Client: My starting design is a 93-residue minibinder against a TonB family protein from Altericroceibacterium.

The target is: MPIAAPIAPAITNAPAVKVATPPSDGVAAPITPPDFSAGQLNNPGPAYPYKSRKAHEQGVVLLKVLVSTDGRAKTLQIQESSGFGRLDREAMKTVRKWRFVPASQAGKPREAWVLVPVTFSLG

The binder is: QDDSGELVALIQTDIDGVDVFLDLRRDGDRARLIVVADLRNATVAEARRAADEALEQFAAQFPNFRLGPVSSMEERDNKLTLIYEGRELPAPQ

Computed backbone of the complex, before any changes:
Amino acid sequence: MPIAAPIAPAITNAPAVKVATPPSDGVAAPITPPDFSAGQLNNPGPAYPYKSRKAHEQGVVLLKVLVSTDGRAKTLQIQESSGFGRLDREAMKTVRKWRFVPASQAGKPREAWVLVPVTFSLG
Amino acid sequence: QDDSGELVALIQTDIDGVDVFLDLRRDGDRARLIVVADLRNATVAEARRAADEALEQFAAQFPNFRLGPVSSMEERDNKLTLIYEGRELPAPQ
Repeated sequence: MPIAAPIAPAITNAPAVKVATPPSDGVAAPITPPDFSAGQLNNPGPAYPYKSRKAHEQGVVLLKVLVSTDGRAKTLQIQESSGFGRLDREAMKTVRKWRFVPASQAGKPREAWVLVPVTFSLG
Repeated sequence: QDDSGELVALIQTDIDGVDVFLDLRRDGDRARLIVVADLRNATVAEARRAADEALEQFAAQFPNFRLGPVSSMEERDNKLTLIYEGRELPAPQ
């Protein structure tokens, strides 16, 4: 059982060369995407809306979230609806309050999008 | 139910510390946009400006939608709600 830190593909070196690059010239250092699942973030799942429970509405809301450099949800958009507006809105309400580990690139935080699935199931 | 019409977009964003929510729907060729700006930490003027800026930021995502001027504006429950009516035009030819 391995200890401790999650093992991710690491970028073991800073970019080898500092280059003031024009757009689309050479590939920049890989970006580490935002993370919403680390335990210390304590991100609560959504409450199940009462009317949705009574109507047996279920599904997955796929959110597209722009995470700021300070780890907050700056913009949220529905990427894929659950099929039920009530579930979609509850997912957005919940996730907008979450905290994120911001993306990073070359050791610096940056704004980046992340996909966040939110599941509503009655089973 | 808030599901009238087909969902085109739901967007939640922050403009200068004001939370703004956008709900764009269509029904046939008719469109309705509801914009809700939070008043808990903003004046009505600040919230209106944030709502206008949010609409401007996201309008380019929906080039086939033509919205008229605000058709309804209501201040209630610490929210400023603006409703726009319009149409979805046919795809470019």

How does it sit?

Consultant: It has no reliable placement on the target. Every structure and binding outcome here is computed, not measured. We compare each variant with the template, the best binder so far.

Client: How would you characterise the impact of L10V+Q12E on the bound state?

Consultant: It is predicted to be destabilised. In the binder's first strand, Leu10 shrinks to valine and Gln12 becomes acidic. Neither design settles on a site, so contacts cannot explain the loss.

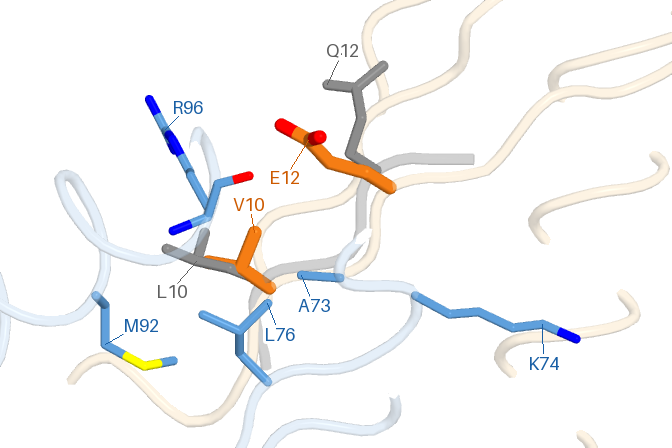
L10V+Q12E near target Leu76, Met92 and Arg96, with the old binder overlaid on the new pose, old side chains gray, new ones orange and target residues blue. Each close-up shows one of several predicted models, with close polar atoms joined by dashes; some don't hold up in repeat predictions, and the text doesn't count them.

Client: In which direction does I11G+D19P push binding?

Consultant: Downward, in the prediction, and placement remains uncertain. Glycine adds flexibility to the binder's first strand, while proline removes a backbone hydrogen-bond donor from the second. Either could weaken the sheet.

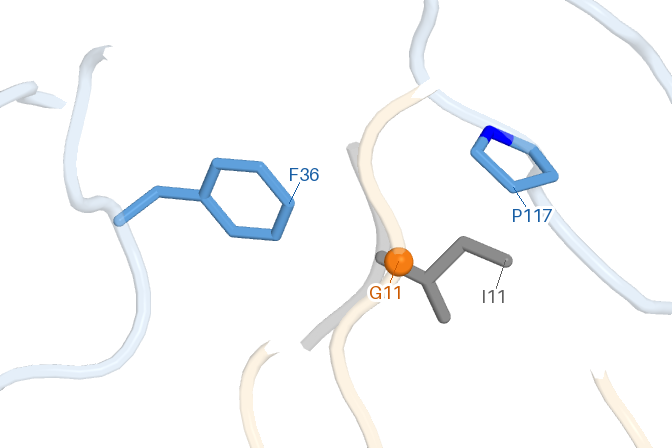
I11G near target Phe36 and Pro117, with the old binder overlaid on the new pose.

Client: Does binding rise after L7H+L10W?

Consultant: No, predicted binding falls. Two first-strand leucines give way to a more polar histidine and a bulky tryptophan, and no dependable interface emerges to show which matters.

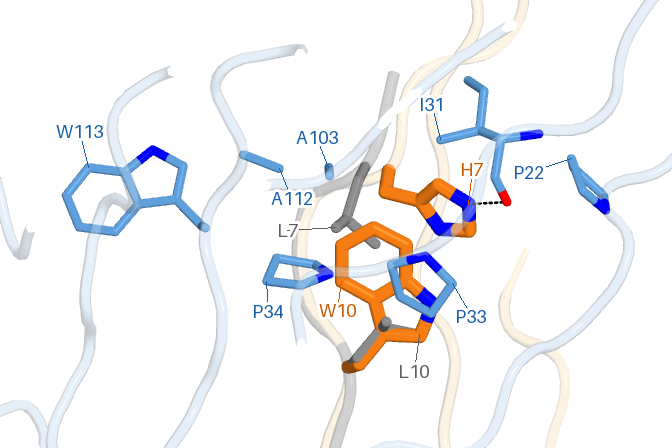
L7H+L10W near target Ile31, Pro33 and Trp113, with the old binder overlaid on the new pose.

Client: What does Q12E+Q61Y do to the bound state?

Consultant: The modelled complex is destabilised, again without a clear site. Binder Glu12 now features in two losses, but the tyrosine added to the binder's first helix could also be responsible.

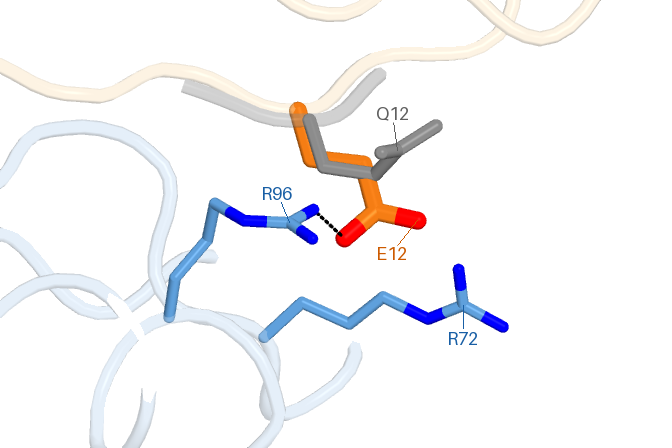
Q12E near target Arg72 and Arg96, with the old binder overlaid on the new pose.

Client: Which way does Q12L+D14Q move binding?

Consultant: Downward, as computed. The first strand gains a hydrophobic side chain and loses a negative charge, with no trustworthy contacts to interpret. The starting design remains the template.

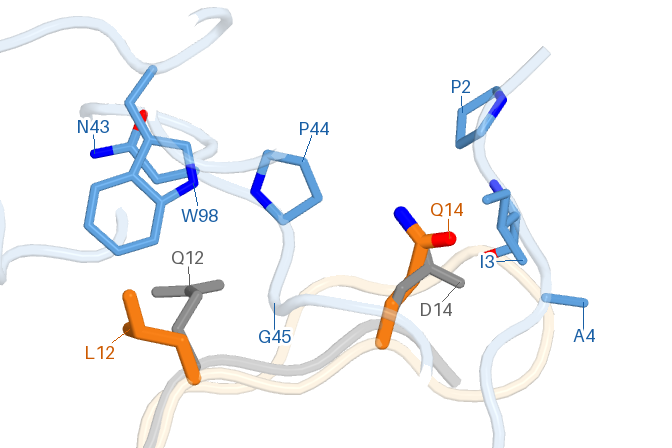
Q12L+D14Q near target Ile3, Pro44 and Trp98, with the old binder overlaid on the new pose.

Client: Does F21W raise binding?

Consultant: No, it is predicted to fall. Phe21, in the binder's second strand, becomes a larger aromatic, but the binder still finds no definite place to rest it.

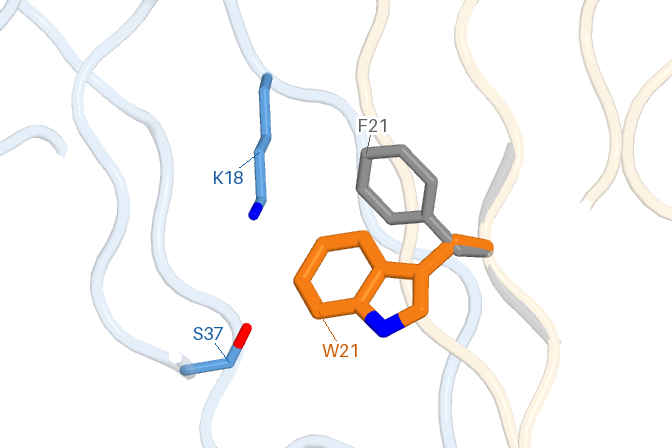
F21W near target Lys18 and Ser37, with the old binder overlaid on the new pose.

Client: How does Q12L affect the bound state?

Consultant: It is predicted to be stabilised, and this variant becomes the template. A defined interface appears: binder Leu10, Leu12 and Asp14 form backbone hydrogen bonds with target Ile78, Leu76 and Lys74 respectively, pairing strand with strand. Leu12 also lies against target Arg96.

Glutamine has the same backbone, so the gain plausibly comes from leucine suiting the hydrocarbon stretch of that arginine. The result also implicates D14Q in the earlier loss with Q12L+D14Q.

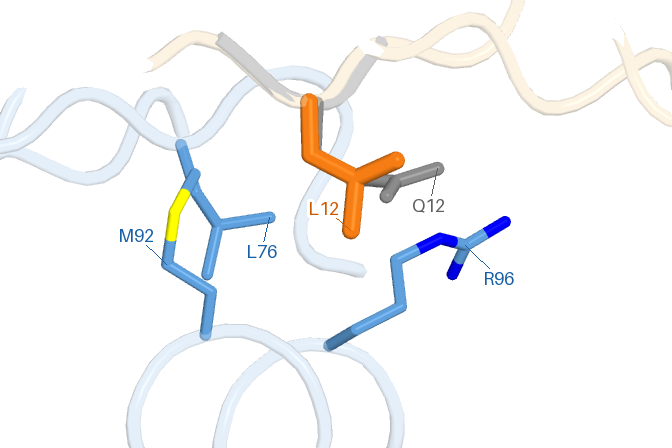
Q12L beside target Leu76, Met92 and Arg96.

Client: In which direction does L10I push binding?

Consultant: Sharply downward, in the prediction. Binder Leu10 nestles against target Ile78 and Met92, whereas with isoleucine the placement becomes unreliable. Both residues are hydrophobic and equal in size, which suggests that branching next to the backbone fits poorly here.

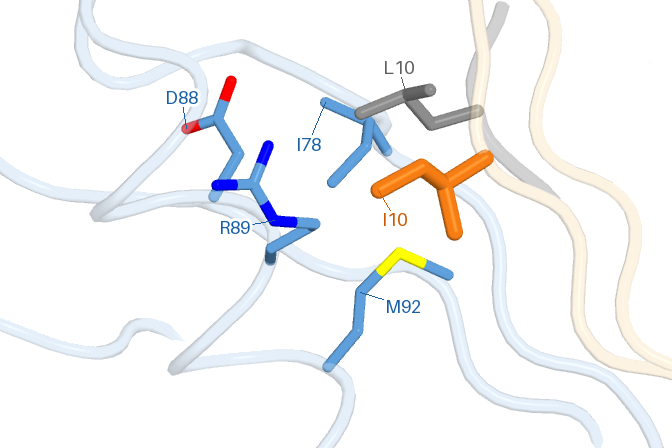
L10I beside target Ile78, Asp88, Arg89 and Met92.

Client: Does binding rise after L12F?

Consultant: No, computed binding falls. Binder Leu12 pairs with target Leu76 and leans on target Arg96, but the phenylalanine variant has no settled position. The rigid ring may be hard to accommodate among these neighbours.

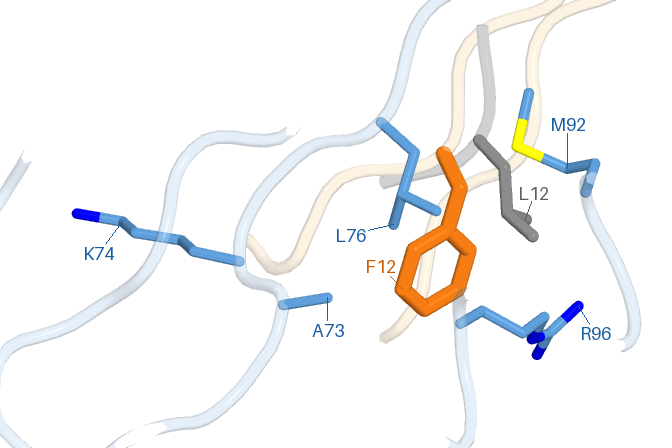
L12F beside target Lys74, Leu76, Met92 and Arg96.

Client: How would you characterise the bound state after I11E+R25D?

Consultant: Strongly destabilised, as modelled, with no clear docking. In the template, binder Ile11 rests on target Gln77, and second-strand Arg25 sits near the similarly charged target Arg89. Reversing that charge might seem helpful, but any benefit is outweighed, perhaps by losing isoleucine's packing and preference for strands. The two effects cannot be separated.

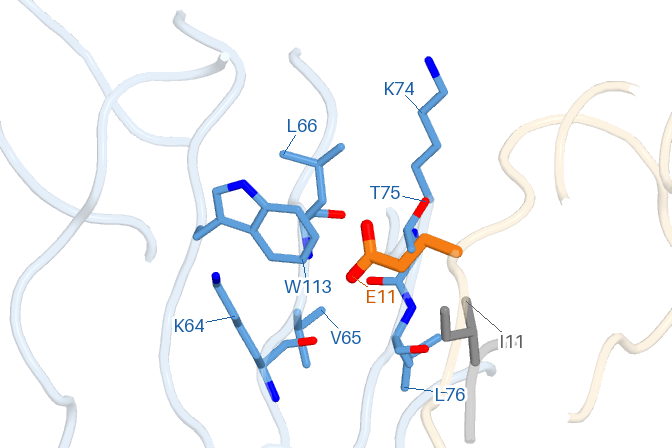
I11E near target Lys74, Thr75 and Leu76, with the variant overlaid on the template's pose.

Client: Where does L10Y+I15A take binding?

Consultant: Downward, by prediction, and the interface loses definition. Tyrosine may be too bulky or polar for binder Leu10's place against target Ile78 and Met92. Binder Ile15 has no consistent target contact, though trimming it could unsettle the first strand.

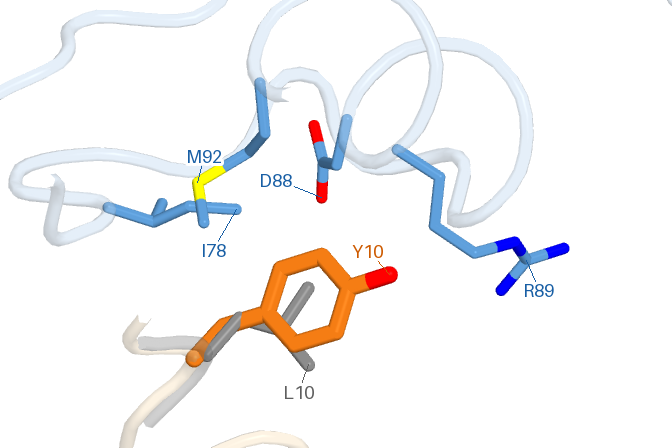
L10Y beside target Ile78, Asp88, Arg89 and Met92.

Client: Does L10M+L12F raise binding?

Consultant: No, predicted binding stays about flat, so the template is unchanged. Both binder positions keep their backbone hydrogen bonds. Met10 retains target Ile78 and Met92 and also reaches Asp88 and Arg89, while Phe12 touches target Leu76 as well as Arg96.

However, binder Asp19 loses its salt bridge to target Arg96, and binder Phe21 leaves target Arg89. Flexible methionine may make room for the ring that fares worse alone, but gains and losses appear to cancel.

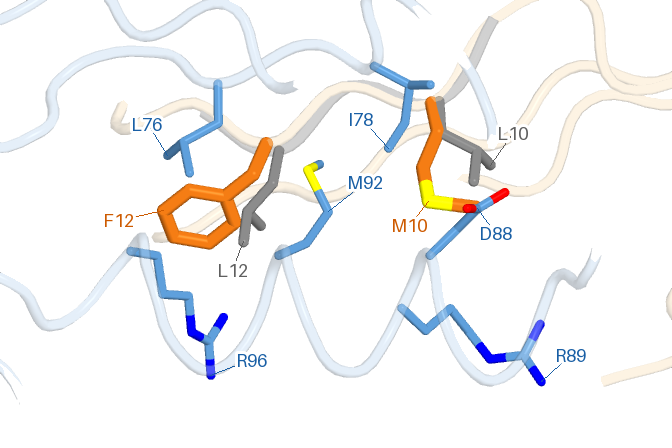
L10M+L12F beside target Leu76, Ile78, Arg89, Met92 and Arg96.

Client: What is the impact of L7F+L12Q on the bound state?

Consultant: It is predicted to be destabilised, and placement turns uncertain. Binder Leu7 only grazes target Asp88, whereas Leu12 sits within the paired strand against target Arg96. Restoring glutamine is the likelier cause, though the new ring may contribute.

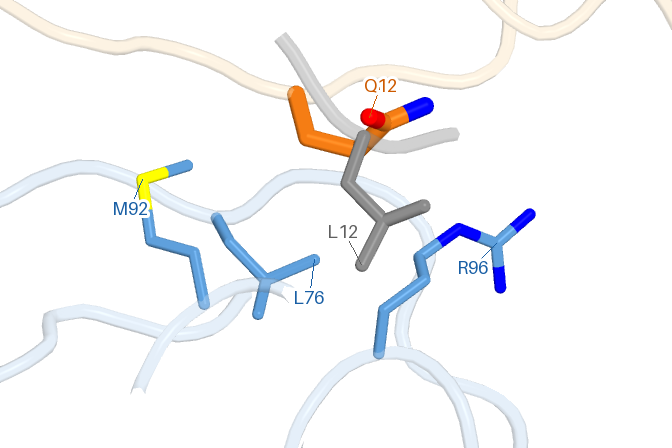
L12Q beside target Leu76, Met92 and Arg96.

Client: Which way does I11M+L12I push binding?

Consultant: Steeply downward, as computed. Binder Ile11 and Leu12 contact target Gln77 and Arg96 respectively, but their replacements yield no dependable arrangement. Branching beside the backbone disappears at one position and appears at the next, so shape probably matters beyond hydrophobicity. Either mutation could be responsible.

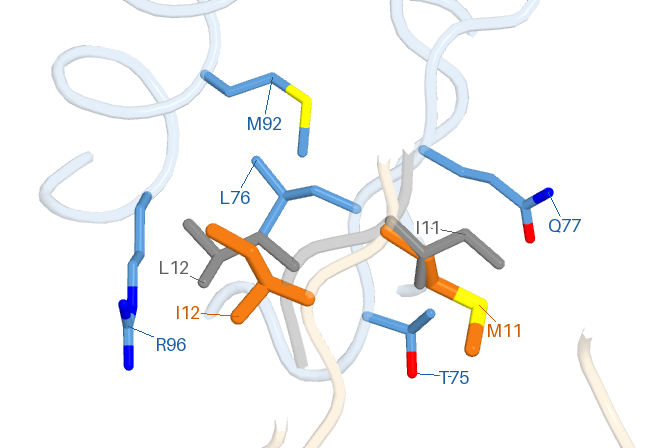
I11M+L12I beside target Thr75, Leu76, Gln77 and Arg96.

Client: Does binding rise after F21R?

Consultant: No, it is predicted to fall a long way. Binder Phe21 lies against Arg89 on the target's helix, and with arginine the binder loses its defined position. Replacing an aromatic face with a positive charge beside another arginine plausibly trades packing for repulsion.

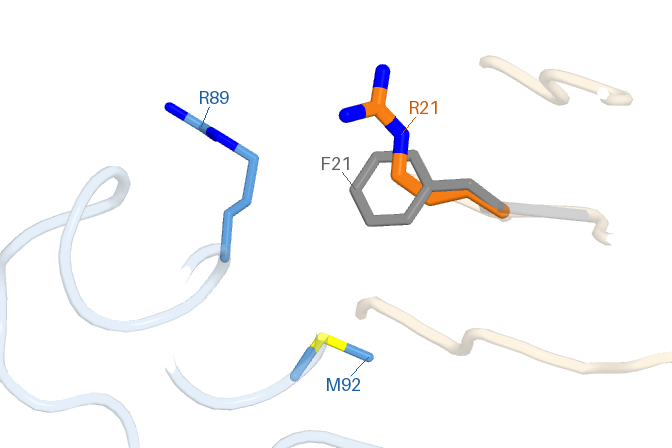
F21R near target Arg89 and Met92, with the variant overlaid on the template's pose.

Client: How does D14A affect the bound state?

Consultant: The modelled complex is greatly destabilised and no longer well defined. Binder Asp14 bonds to target Lys74 through its backbone, which alanine could also do, so that contact alone is no explanation. The acid may complement the lysine's charge or support the strand's local shape. Either would fit the apparent cost of D14Q.

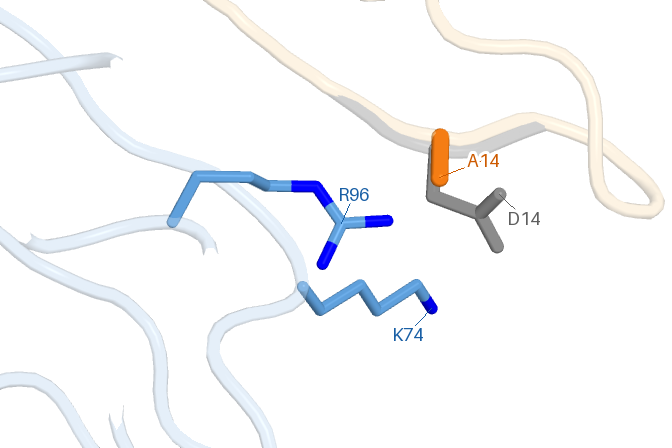
D14A near target Lys74 and Arg96, with the variant overlaid on the template's pose.

Client: In which direction does D27E+N78R push binding?

Consultant: Strongly upward, in the prediction, and both mutations join Q12L in the template. Binder position 27 is in the second strand and position 78 in a loop. Neither holds a steady target contact before or after, so direct contacts do not explain the gain. An effect through the binder's own fold is possible, with neither mutation singled out.

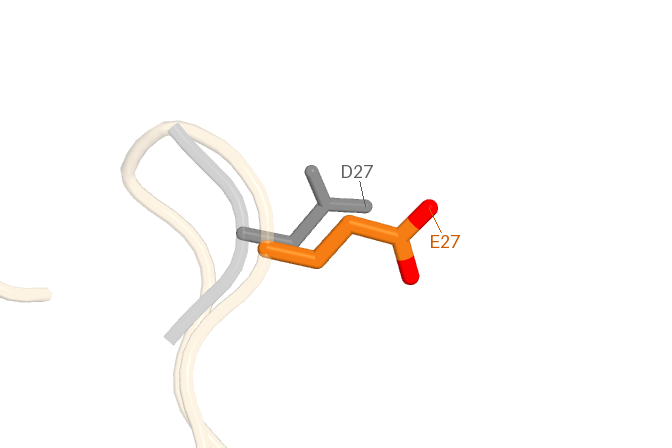
D27E, with no target residue close enough to be drawn.

Client: Does L12Q+F58L raise binding?

Consultant: No, predicted binding drops heavily. Yet binder Gln12 keeps leucine's backbone bond to target Leu76 and its packing against target Leu76 and Arg96. Position 58, in the binder's first helix, has no persistent target contact with either side chain. The contacts leave the loss unexplained: polar glutamine may suit that surface less well, or losing the phenyl ring may loosen the binder's fold.

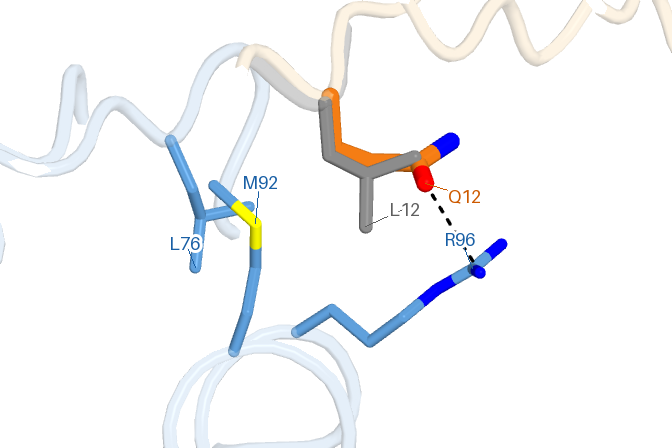
L12Q beside target Leu76, Met92 and Arg96.

Client: How would you characterise the impact of F21W+K79E on the bound state?

Consultant: It is predicted to be greatly stabilised, and both mutations are kept. In this template, binder Phe21 merely brushes target Met92, whereas Trp21 spreads across Arg89, Met92 and Lys93 on the target's helix. Binder Leu10 also gains contact with target Arg89, and binder Phe58 with target Thr75.

The broad ring plausibly suits methionine and the long stems of the basic residues. Binder position 79, in the sixth strand, has no steady target contact either way, but its charge reversal may contribute. Since F21W alone worsens the starting design, any benefit from tryptophan seems to depend on the other mutations.

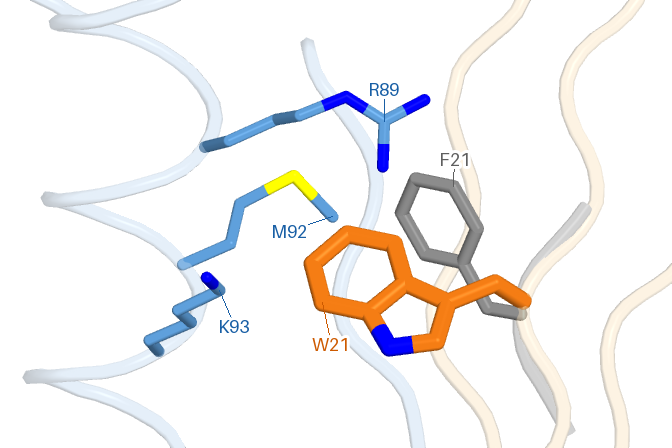
F21W beside target Arg89, Met92 and Lys93.

Client: Which design is best overall?

Consultant: The one carrying Q12L+F21W+D27E+N78R+K79E. It is predicted to bind far better than the start, with a confidently modelled interface.

Its sequence is: QDDSGELVALILTDIDGVDVWLDLRREGDRARLIVVADLRNATVAEARRAADEALEQFAAQFPNFRLGPVSSMEERDRELTLIYEGRELPAPQ

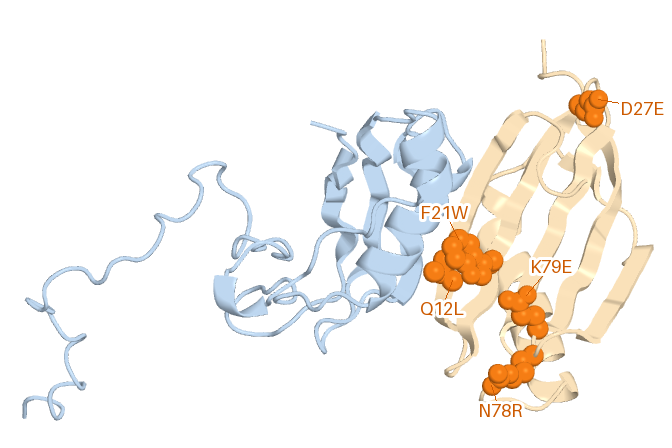
The whole final complex, with the target pale blue, the binder pale orange and side chains that differ from the start as orange spheres.

Client: What does this target want from a binder?

Consultant: The predictions favor a strand that pairs with the target's own, using the backbones of binder positions 10, 12 and 14 against target Ile78, Leu76 and Lys74. Leucine suits positions 10 and 12, where it reaches the target's helix, although methionine and phenylalanine together do about as well. Aspartate is preferred at 14. Between them, binder Ile11 rests on target Gln77, and binder Thr13 hydrogen-bonds to target Thr75, which binder Phe58 also touches.

On the binder's second strand, they favor an aromatic flanked by acids. With the strand pairing in place, Trp21 covers target Arg89, Met92 and Lys93, while binder Asp19 and Asp23 form salt bridges with target Arg96 and Arg89 respectively. Binder Glu27, Arg78 and Glu79 are worth retaining, though their individual roles are unresolved.

The predictions argue against isoleucine at binder position 10, phenylalanine alone at 12, removing the acid at 14, and arginine at 21. Glycine or proline in these strands and replacements for binder Ile11 also look unfavorable, though that evidence comes only from combined mutations.